Side-chain changes in a nanobody modelled against integration host factor

The nanobody covered a patch of integration host factor, a DNA-binding protein from Actinomycetota, where several helices met the loops beside them. Hydrophobic side chains lay there among charged ones, close to the end of the target chain.

Target sequence: MAPPQLTDAQRRAALAKAAEARRVRAEMKELLRTGSLNLSEVFERAEDEQIVANTKVFAVLISLPGFGKIKAKRLMEDLSIAENRRVRGLGDRQRAKLLEIFS

Starting nanobody: QVQLAETGGGLVQPGGARTLSCAASESISSFLMVGWYRQAPGKPRELVAEILRGDFVFYGDSLKGRFTISRDNAANTVNLQMNNLAPEDTALYYCNALSITRGGHYRYWGQGTQVTVSS

Folding the sequences together gives this model.
Amino acid sequence: MAPPQLTDAQRRAALAKAAEARRVRAEMKELLRTGSLNLSEVFERAEDEQIVANTKVFAVLISLPGFGKIKAKRLMEDLSIAENRRVRGLGDRQRAKLLEIFS
Amino acid sequence: QVQLAETGGGLVQPGGARTLSCAASESISSFLMVGWYRQAPGKPRELVAEILRGDFVFYGDSLKGRFTISRDNAANTVNLQMNNLAPEDTALYYCNALSITRGGHYRYWGQGTQVTVSS
């Protein structure tokens, strides 16, 4: 007996959720780029918004003004933050150090 | 209106050393980044070094470990120590600061200080 496949409704719901996540993250990144949202506010939003909490730290850092991929990678290495770490997965020391820098 | 003032430029012999200093009209700690860029004749402006709040530093790739950036909070300056200078280091050196506020982000530039390494 073959395992059940996703229903059309389940497939549509998954696509809608993915589209919402892309929209929320694109808006967040634009606000970071302009300075209208800071890192402290991202961490606050992550407490209640799963899409924000599940965003990669790398993606957040490269959205900040003056911060490209090279600087973000180097900073994450210096702080021992794994390349694929998500906002929800930051340790207390890592979070505090990032806030000290970007506050 | 933030103002940045560079000092320490001038003529130097190959193999020599020089320290550039950048003074700011506001506290250096109020900026996310402060650093140095340079522009040689006929070349694009390039990053030399930047110091991030929290004392993390970034260096341009072409420097081969010869330059060191540091922050002096008591003097309110960001300094660039340049060692083993070569004619290729001849350029106009600019201080640059990046401020990020709720209203936006702003980059400020000094007027530049010329470093000339005699051939």
């Amino acid at each position: 007996m073959a395992p059940p496949q996703l229903t059309d409704a389940q497939r549509r719901a998954a696509l809608a959720k993915a589209a919402e996540a892309r929209r929320v993250r694109a808006e967040m990144k634009e606000l970071l780029r302009t300075g209208s949202l800071n890192l402290s506010e991202v961490f606050e939003r992550a407490e209640d918004e799963q899409i924000v909490a599940n965003t990669k730290v790398f993606a957040v850092l490269i959205s900040l003004p003056g911060f490209g991929k090279i600087k973000a990678k180097r900073l994450m290495e210096d702080l021992s933050i794994a390349e694929n770490r998500r906002v929800r997965g930051l340790g207390d020391r890592q979070r505090a150090k990032l806030l000290e820098i970007f506050s | 209106q933030v103002q940045l003032a560079e000092t320490g430029g001038g003529l130097v012999q190959p193999g020599g050393a020089r320290t550039l200093s950048c003074a700011a009209s506001e506290s250096i700690s109020s900026f996310l980044m402060v650093g140095w860029y340079r522009q040689a004749p006929g070349k694009p402006r390039e990053l030399v070094a930047e110091i991030l709040r929290g004392d993390f530093v970034f260096y341009g790739d072409s420097l081969k470990g010869r330059f060191t950036i540091s922050r002096d909070n008591a003097a309110n300056t960001v300094n660039l120590q340049m060692n083993n200078l070569a004619p290729e280091d001849t350029a106009l050196y600019y201080c640059n600061a990046l401020s990020i506020t709720r209203g936006g982000h702003y980059r400020y530039w000094g007027q530049g200080t010329q470093v000339t390494v005699s051939s």

Residues are numbered sequentially along each chain, not by an antibody scheme. All structures and outcomes here were computed, and no affinity was measured. Each candidate was made from the best design so far, called the reference, and compared with it. Substitutions were always in the nanobody, and they were carried forward only when a candidate became the new reference.

1. L32R in CDR1 and H105P in CDR3 were together predicted to boost binding. L32 had rested against the target's I101 and F102, whereas the arginine kept F102 and hydrogen-bonded to the backbone of P65. The proline retained the histidine's contacts with target T34 and P65 but, lacking a donor, gave up its hydrogen bond to the R33 backbone. Some contacts elsewhere were lost, including a salt bridge between nanobody R102 and target E41. Neither substitution could be credited alone, and both entered the new reference.

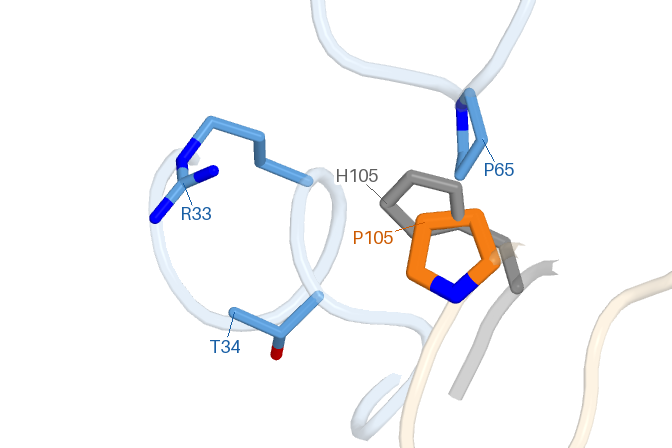
H105P beside target R33, T34 and P65, with the old side chain in gray, the new one in orange and the target's residues in blue. These views use one predicted model apiece and draw its polar contacts as dashes; the text counts only contacts that most of the models share.

2. R53L in CDR2 was predicted to be harmless, with no real gain. The arginine had lain against target I101 and donated a hydrogen bond to the backbone of S103. Leucine kept only the nonpolar contact, which suggested that the bond and the positive charge were dispensable. The reference stayed as it was.

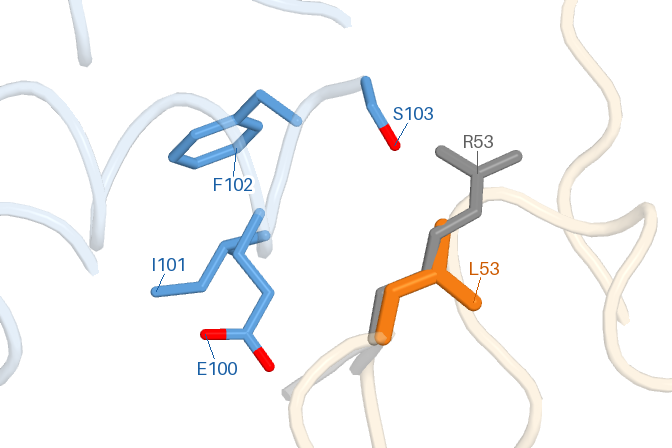
R53L with target E100, I101, F102 and S103.

3. With F56A in CDR2, the modelled interaction stayed about as strong. The phenyl ring had covered the target's L75, L79 and I101, while the small alanine made no lasting contact. However, the nanobody adopted a different pose, so this did not show that the ring was unimportant in the original one. F56 was retained.

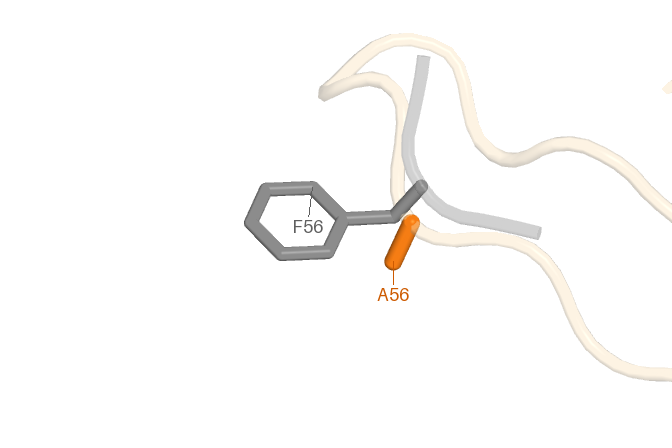
F56A, with the old binder laid onto the new pose and no target residue near enough to be drawn.

4. R53H was expected to help. Like leucine before it, histidine stayed against target I101 without the hydrogen bond to S103. Elsewhere, nanobody R32 lost its bond to the target's P65 backbone, and nanobody L52 lost touch with target F67. A compact, largely neutral ring may have suited this spot better than either earlier side chain, but the contacts did not explain the gain. This candidate became the reference.

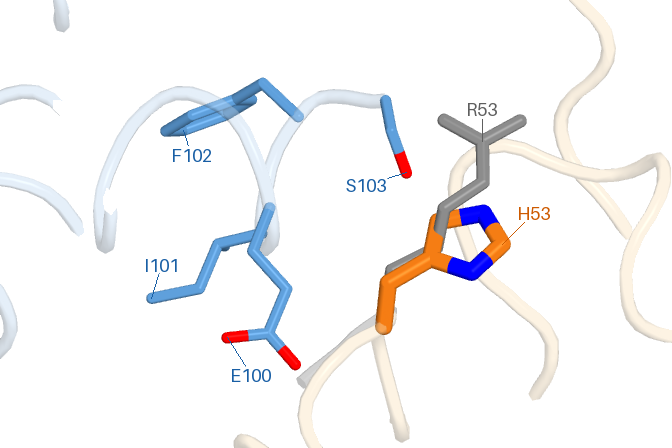
R53H with target E100, I101, F102 and S103.

5. R32L, which restored the original CDR1 residue, left predicted binding essentially unchanged. The arginine had leaned on target F102, whereas leucine only grazed P65 and S103, and nanobody I100 picked up a contact with target G35. Arginine thus seemed to add little in this background, hinting that H105P had mattered more in the first candidate. The reference kept R32.

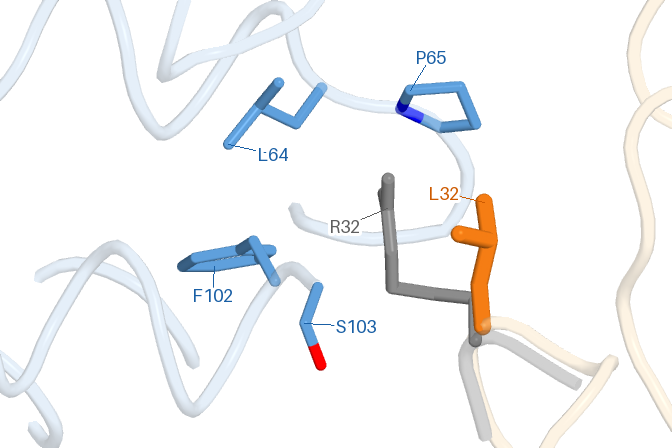
R32L with target L64, P65, F102 and S103.

6. L52T in CDR2 was predicted to diminish binding sharply. The leucine had sat against target I101, but with threonine the nanobody could not be placed reliably, so no new contacts could be read. A shorter, more polar side chain probably left this hydrophobic part of the target poorly covered. The substitution was dropped.

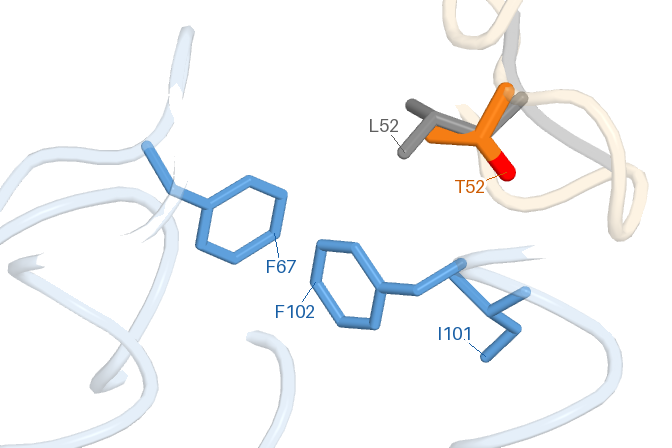
L52T near target F67, I101 and F102, with the variant laid onto the earlier design's pose.

7. With F58L in CDR2 and P105M in CDR3, the modelled interaction got much weaker. The leucine still met target K71 and R74, as the phenylalanine had, and added L75. Methionine kept the proline's contact with target P65 but lost T34. Nanobody M33 and L52 gained contact with target F67, while R32, H53 and F56 let go of target F102, I101 and D78, respectively. Losing either a flat ring against long basic side chains or a loop-stiffening proline could have been responsible. Neither substitution was kept.

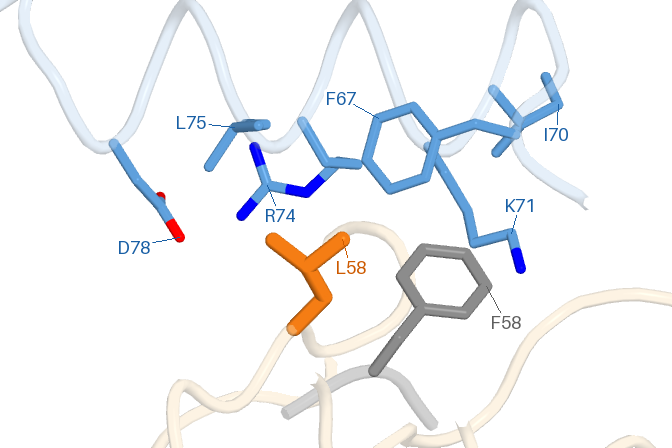
F58L with target F67, I70, K71, R74, L75 and D78.

8. F56P and F58H, both in CDR2, were predicted to be very harmful as a pair. F56 had touched the target's L75, D78 and I101, and F58 had lain along K71 and R74. The candidate yielded no trustworthy arrangement of the two proteins. Proline may have distorted the backbone, and histidine offered a smaller, more polar ring, but their effects could not be separated. Both phenylalanines stayed.

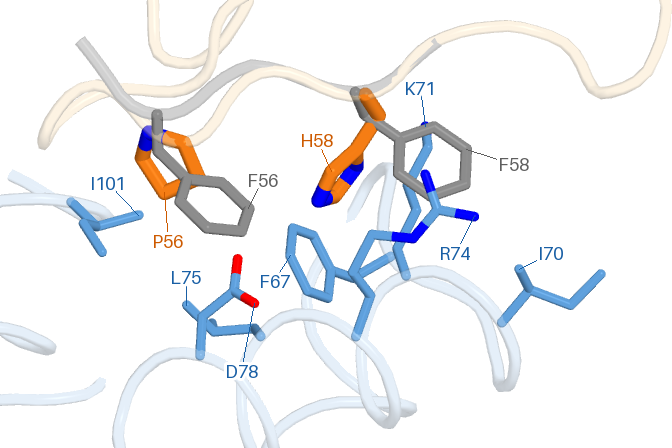
F56P and F58H near target F67, I70, K71, R74, L75, D78 and I101, with the variant laid onto the earlier design's pose.

9. L52Y was predicted to be helpful. Where leucine had reached only target I101, tyrosine spanned both I101 and F67. The backbone of nanobody G54 gained a hydrogen bond to target K97, and nanobody F56 gained F67 while leaving D78. Nanobody M33 lost its contact with target G66. The larger ring plausibly filled the hydrophobic surface more completely, in keeping with the poor prediction for the small threonine. Y52 joined the new reference.

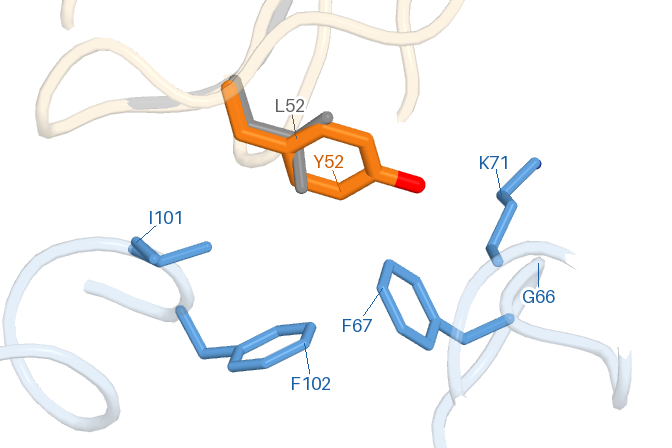
L52Y with target G66, F67, K71, I101 and F102.

10. F56Y was expected neither to help nor to hurt. The tyrosine preserved the ring's contacts with target L75 and I101, lost F67, and both touched and hydrogen-bonded to D78. The new bond may simply have offset the lost contact and the cost of taking a hydroxyl out of water. The reference was unchanged.

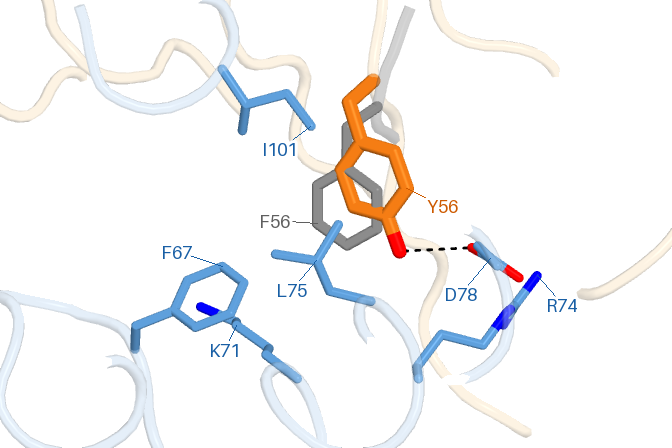
F56Y with target F67, K71, R74, L75, D78 and I101.

11. V34M in CDR1 made no appreciable difference to predicted binding. Neither valine nor methionine had any sustained contact with the target, so the longer side chain apparently had nothing to offer the interface. V34 remained in place.

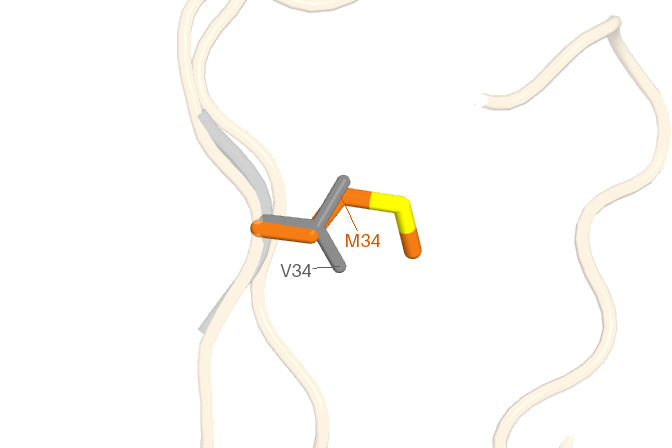
V34M, with no target residue close enough to be drawn.

12. G54D in CDR2 and L98F in CDR3 were together expected to hurt badly. The glycine's backbone had hydrogen-bonded to target K97, and the leucine had rested on target P65. After the change, the model could not settle on a dependable binding mode. Aspartate might seem a good partner for a lysine, but it restricts a backbone more than glycine does, and phenylalanine may have crowded P65. Either could have caused the loss, and both were discarded.

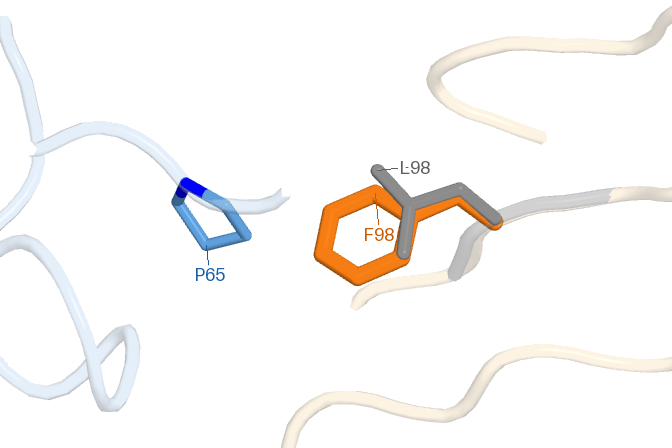
L98F near target P65, with the variant laid onto the earlier design's pose.

13. Y52F was predicted to be harmless but no improvement. Phenylalanine held the same target residues as tyrosine, F67 and I101, and also touched K71, while nanobody R32 regained its hydrogen bond to the target's P65 backbone. Since removing the hydroxyl cost nothing evident, the earlier gain at this position probably came from the ring. The reference kept tyrosine.

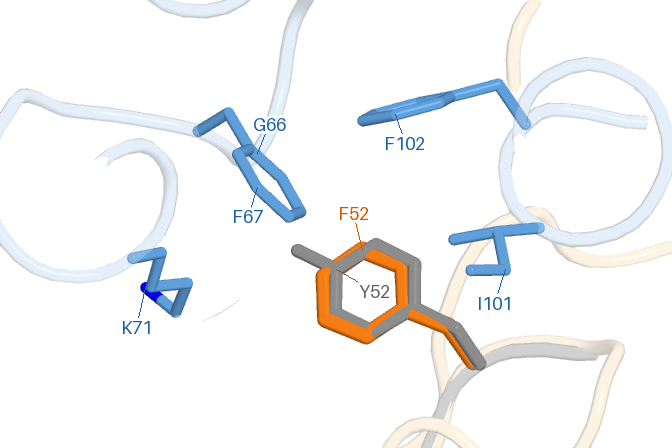
Y52F with target G66, F67, K71, I101 and F102.

14. E50L in CDR2 made the modelled interaction far weaker. The glutamate had formed a salt bridge with target K71, and with leucine no credible complex emerged. A nonpolar side chain could not balance the lysine's charge, which would likely be costly with the nanobody covering it. E50 was retained.

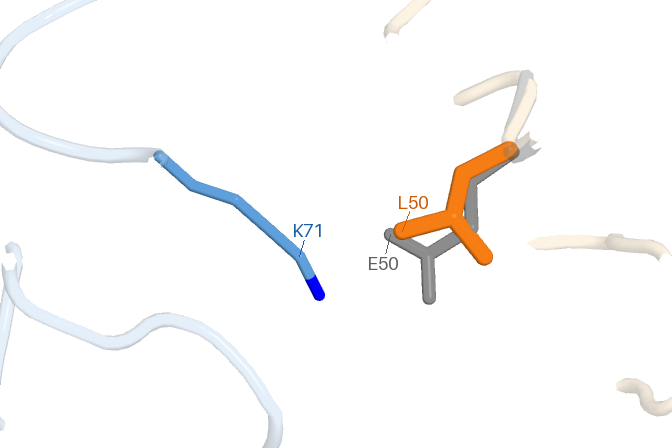
E50L near target K71, with the variant laid onto the earlier design's pose.

15. Y52W was predicted to diminish binding. Tryptophan kept the tyrosine's contacts with target F67 and I101 and extended to G66 and F102. Next door, nanobody H53 exchanged its close contact with target S103 for a hydrogen bond to that residue's backbone. The broader contacts did not account for the decline, although the double ring may have been too bulky to sit comfortably. Tyrosine stayed.

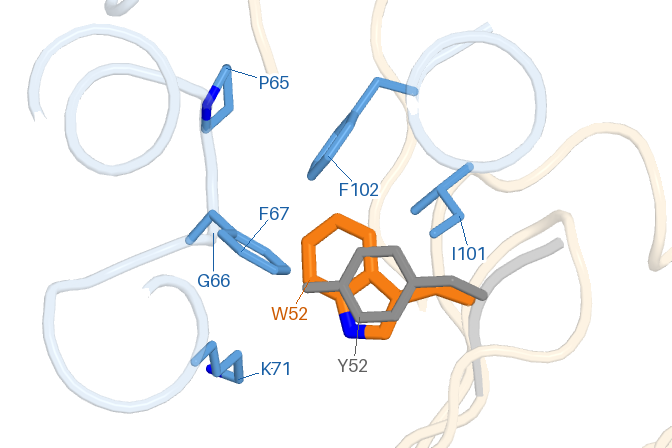
Y52W with target P65, G66, F67, K71, I101 and F102.

16. F56N was predicted to be severely harmful. The phenylalanine had lain across target F67, L75 and I101. With asparagine the nanobody took up another pose, in which the new side chain touched and hydrogen-bonded to target E100. Alanine had also changed the pose, but without a penalty and in an earlier background. The ring therefore seemed to hold the orientation, though its loss alone did not explain the drop. The reference kept F56.

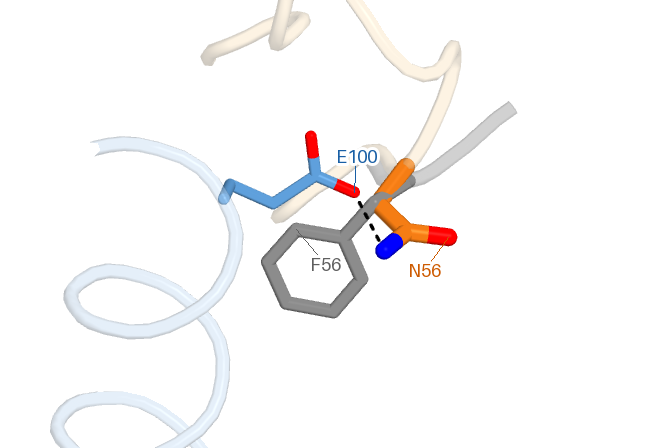
F56N with target E100, the old binder being laid onto the new pose.

The best design overall was candidate 9, which carried L32R, L52Y, R53H and H105P. It was predicted to bind far better than the starting nanobody, and its interface was modelled with confidence.

Final nanobody: QVQLAETGGGLVQPGGARTLSCAASESISSFRMVGWYRQAPGKPRELVAEIYHGDFVFYGDSLKGRFTISRDNAANTVNLQMNNLAPEDTALYYCNALSITRGGPYRYWGQGTQVTVSS

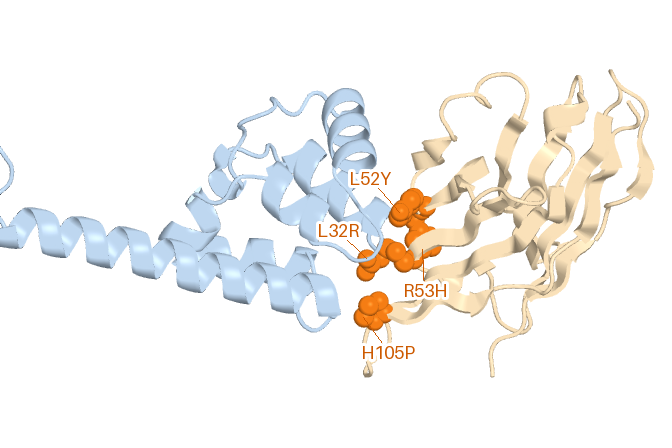
The whole final complex, with the target in pale blue, the nanobody in pale orange and the side chains that differ from the start as orange spheres.

The predictions favored an interface built around CDR2, with an acidic residue at nanobody position 50 to pair with target K71 and a single aromatic ring, tyrosine or phenylalanine, at 52 to cover target F67 and I101. Histidine was preferred at 53, beside target I101 and S103. Phenylalanine or tyrosine at 56 maintained the pose over target L75 and I101.

Other nanobody positions had less direct support, because they were changed only in pairs or not at all. The best model placed F58 against target I70, K71 and R74, the G54 backbone against K97, and the nonpolar L98, I100 and P105 around P65, with P105 also reaching T34. Positions 32 and 34 tolerated the alternatives tried.

The predictions argued against removing the charge at 50, putting a small polar residue at 52 or 56, or enlarging 52 to tryptophan, and against the paired changes at 58 and 105, 56 and 58, and 54 and 98. Overall, they favored well-fitted rings on the target's hydrophobic surface and a charge partner for K71 over simply adding contacts or hydrogen bonds.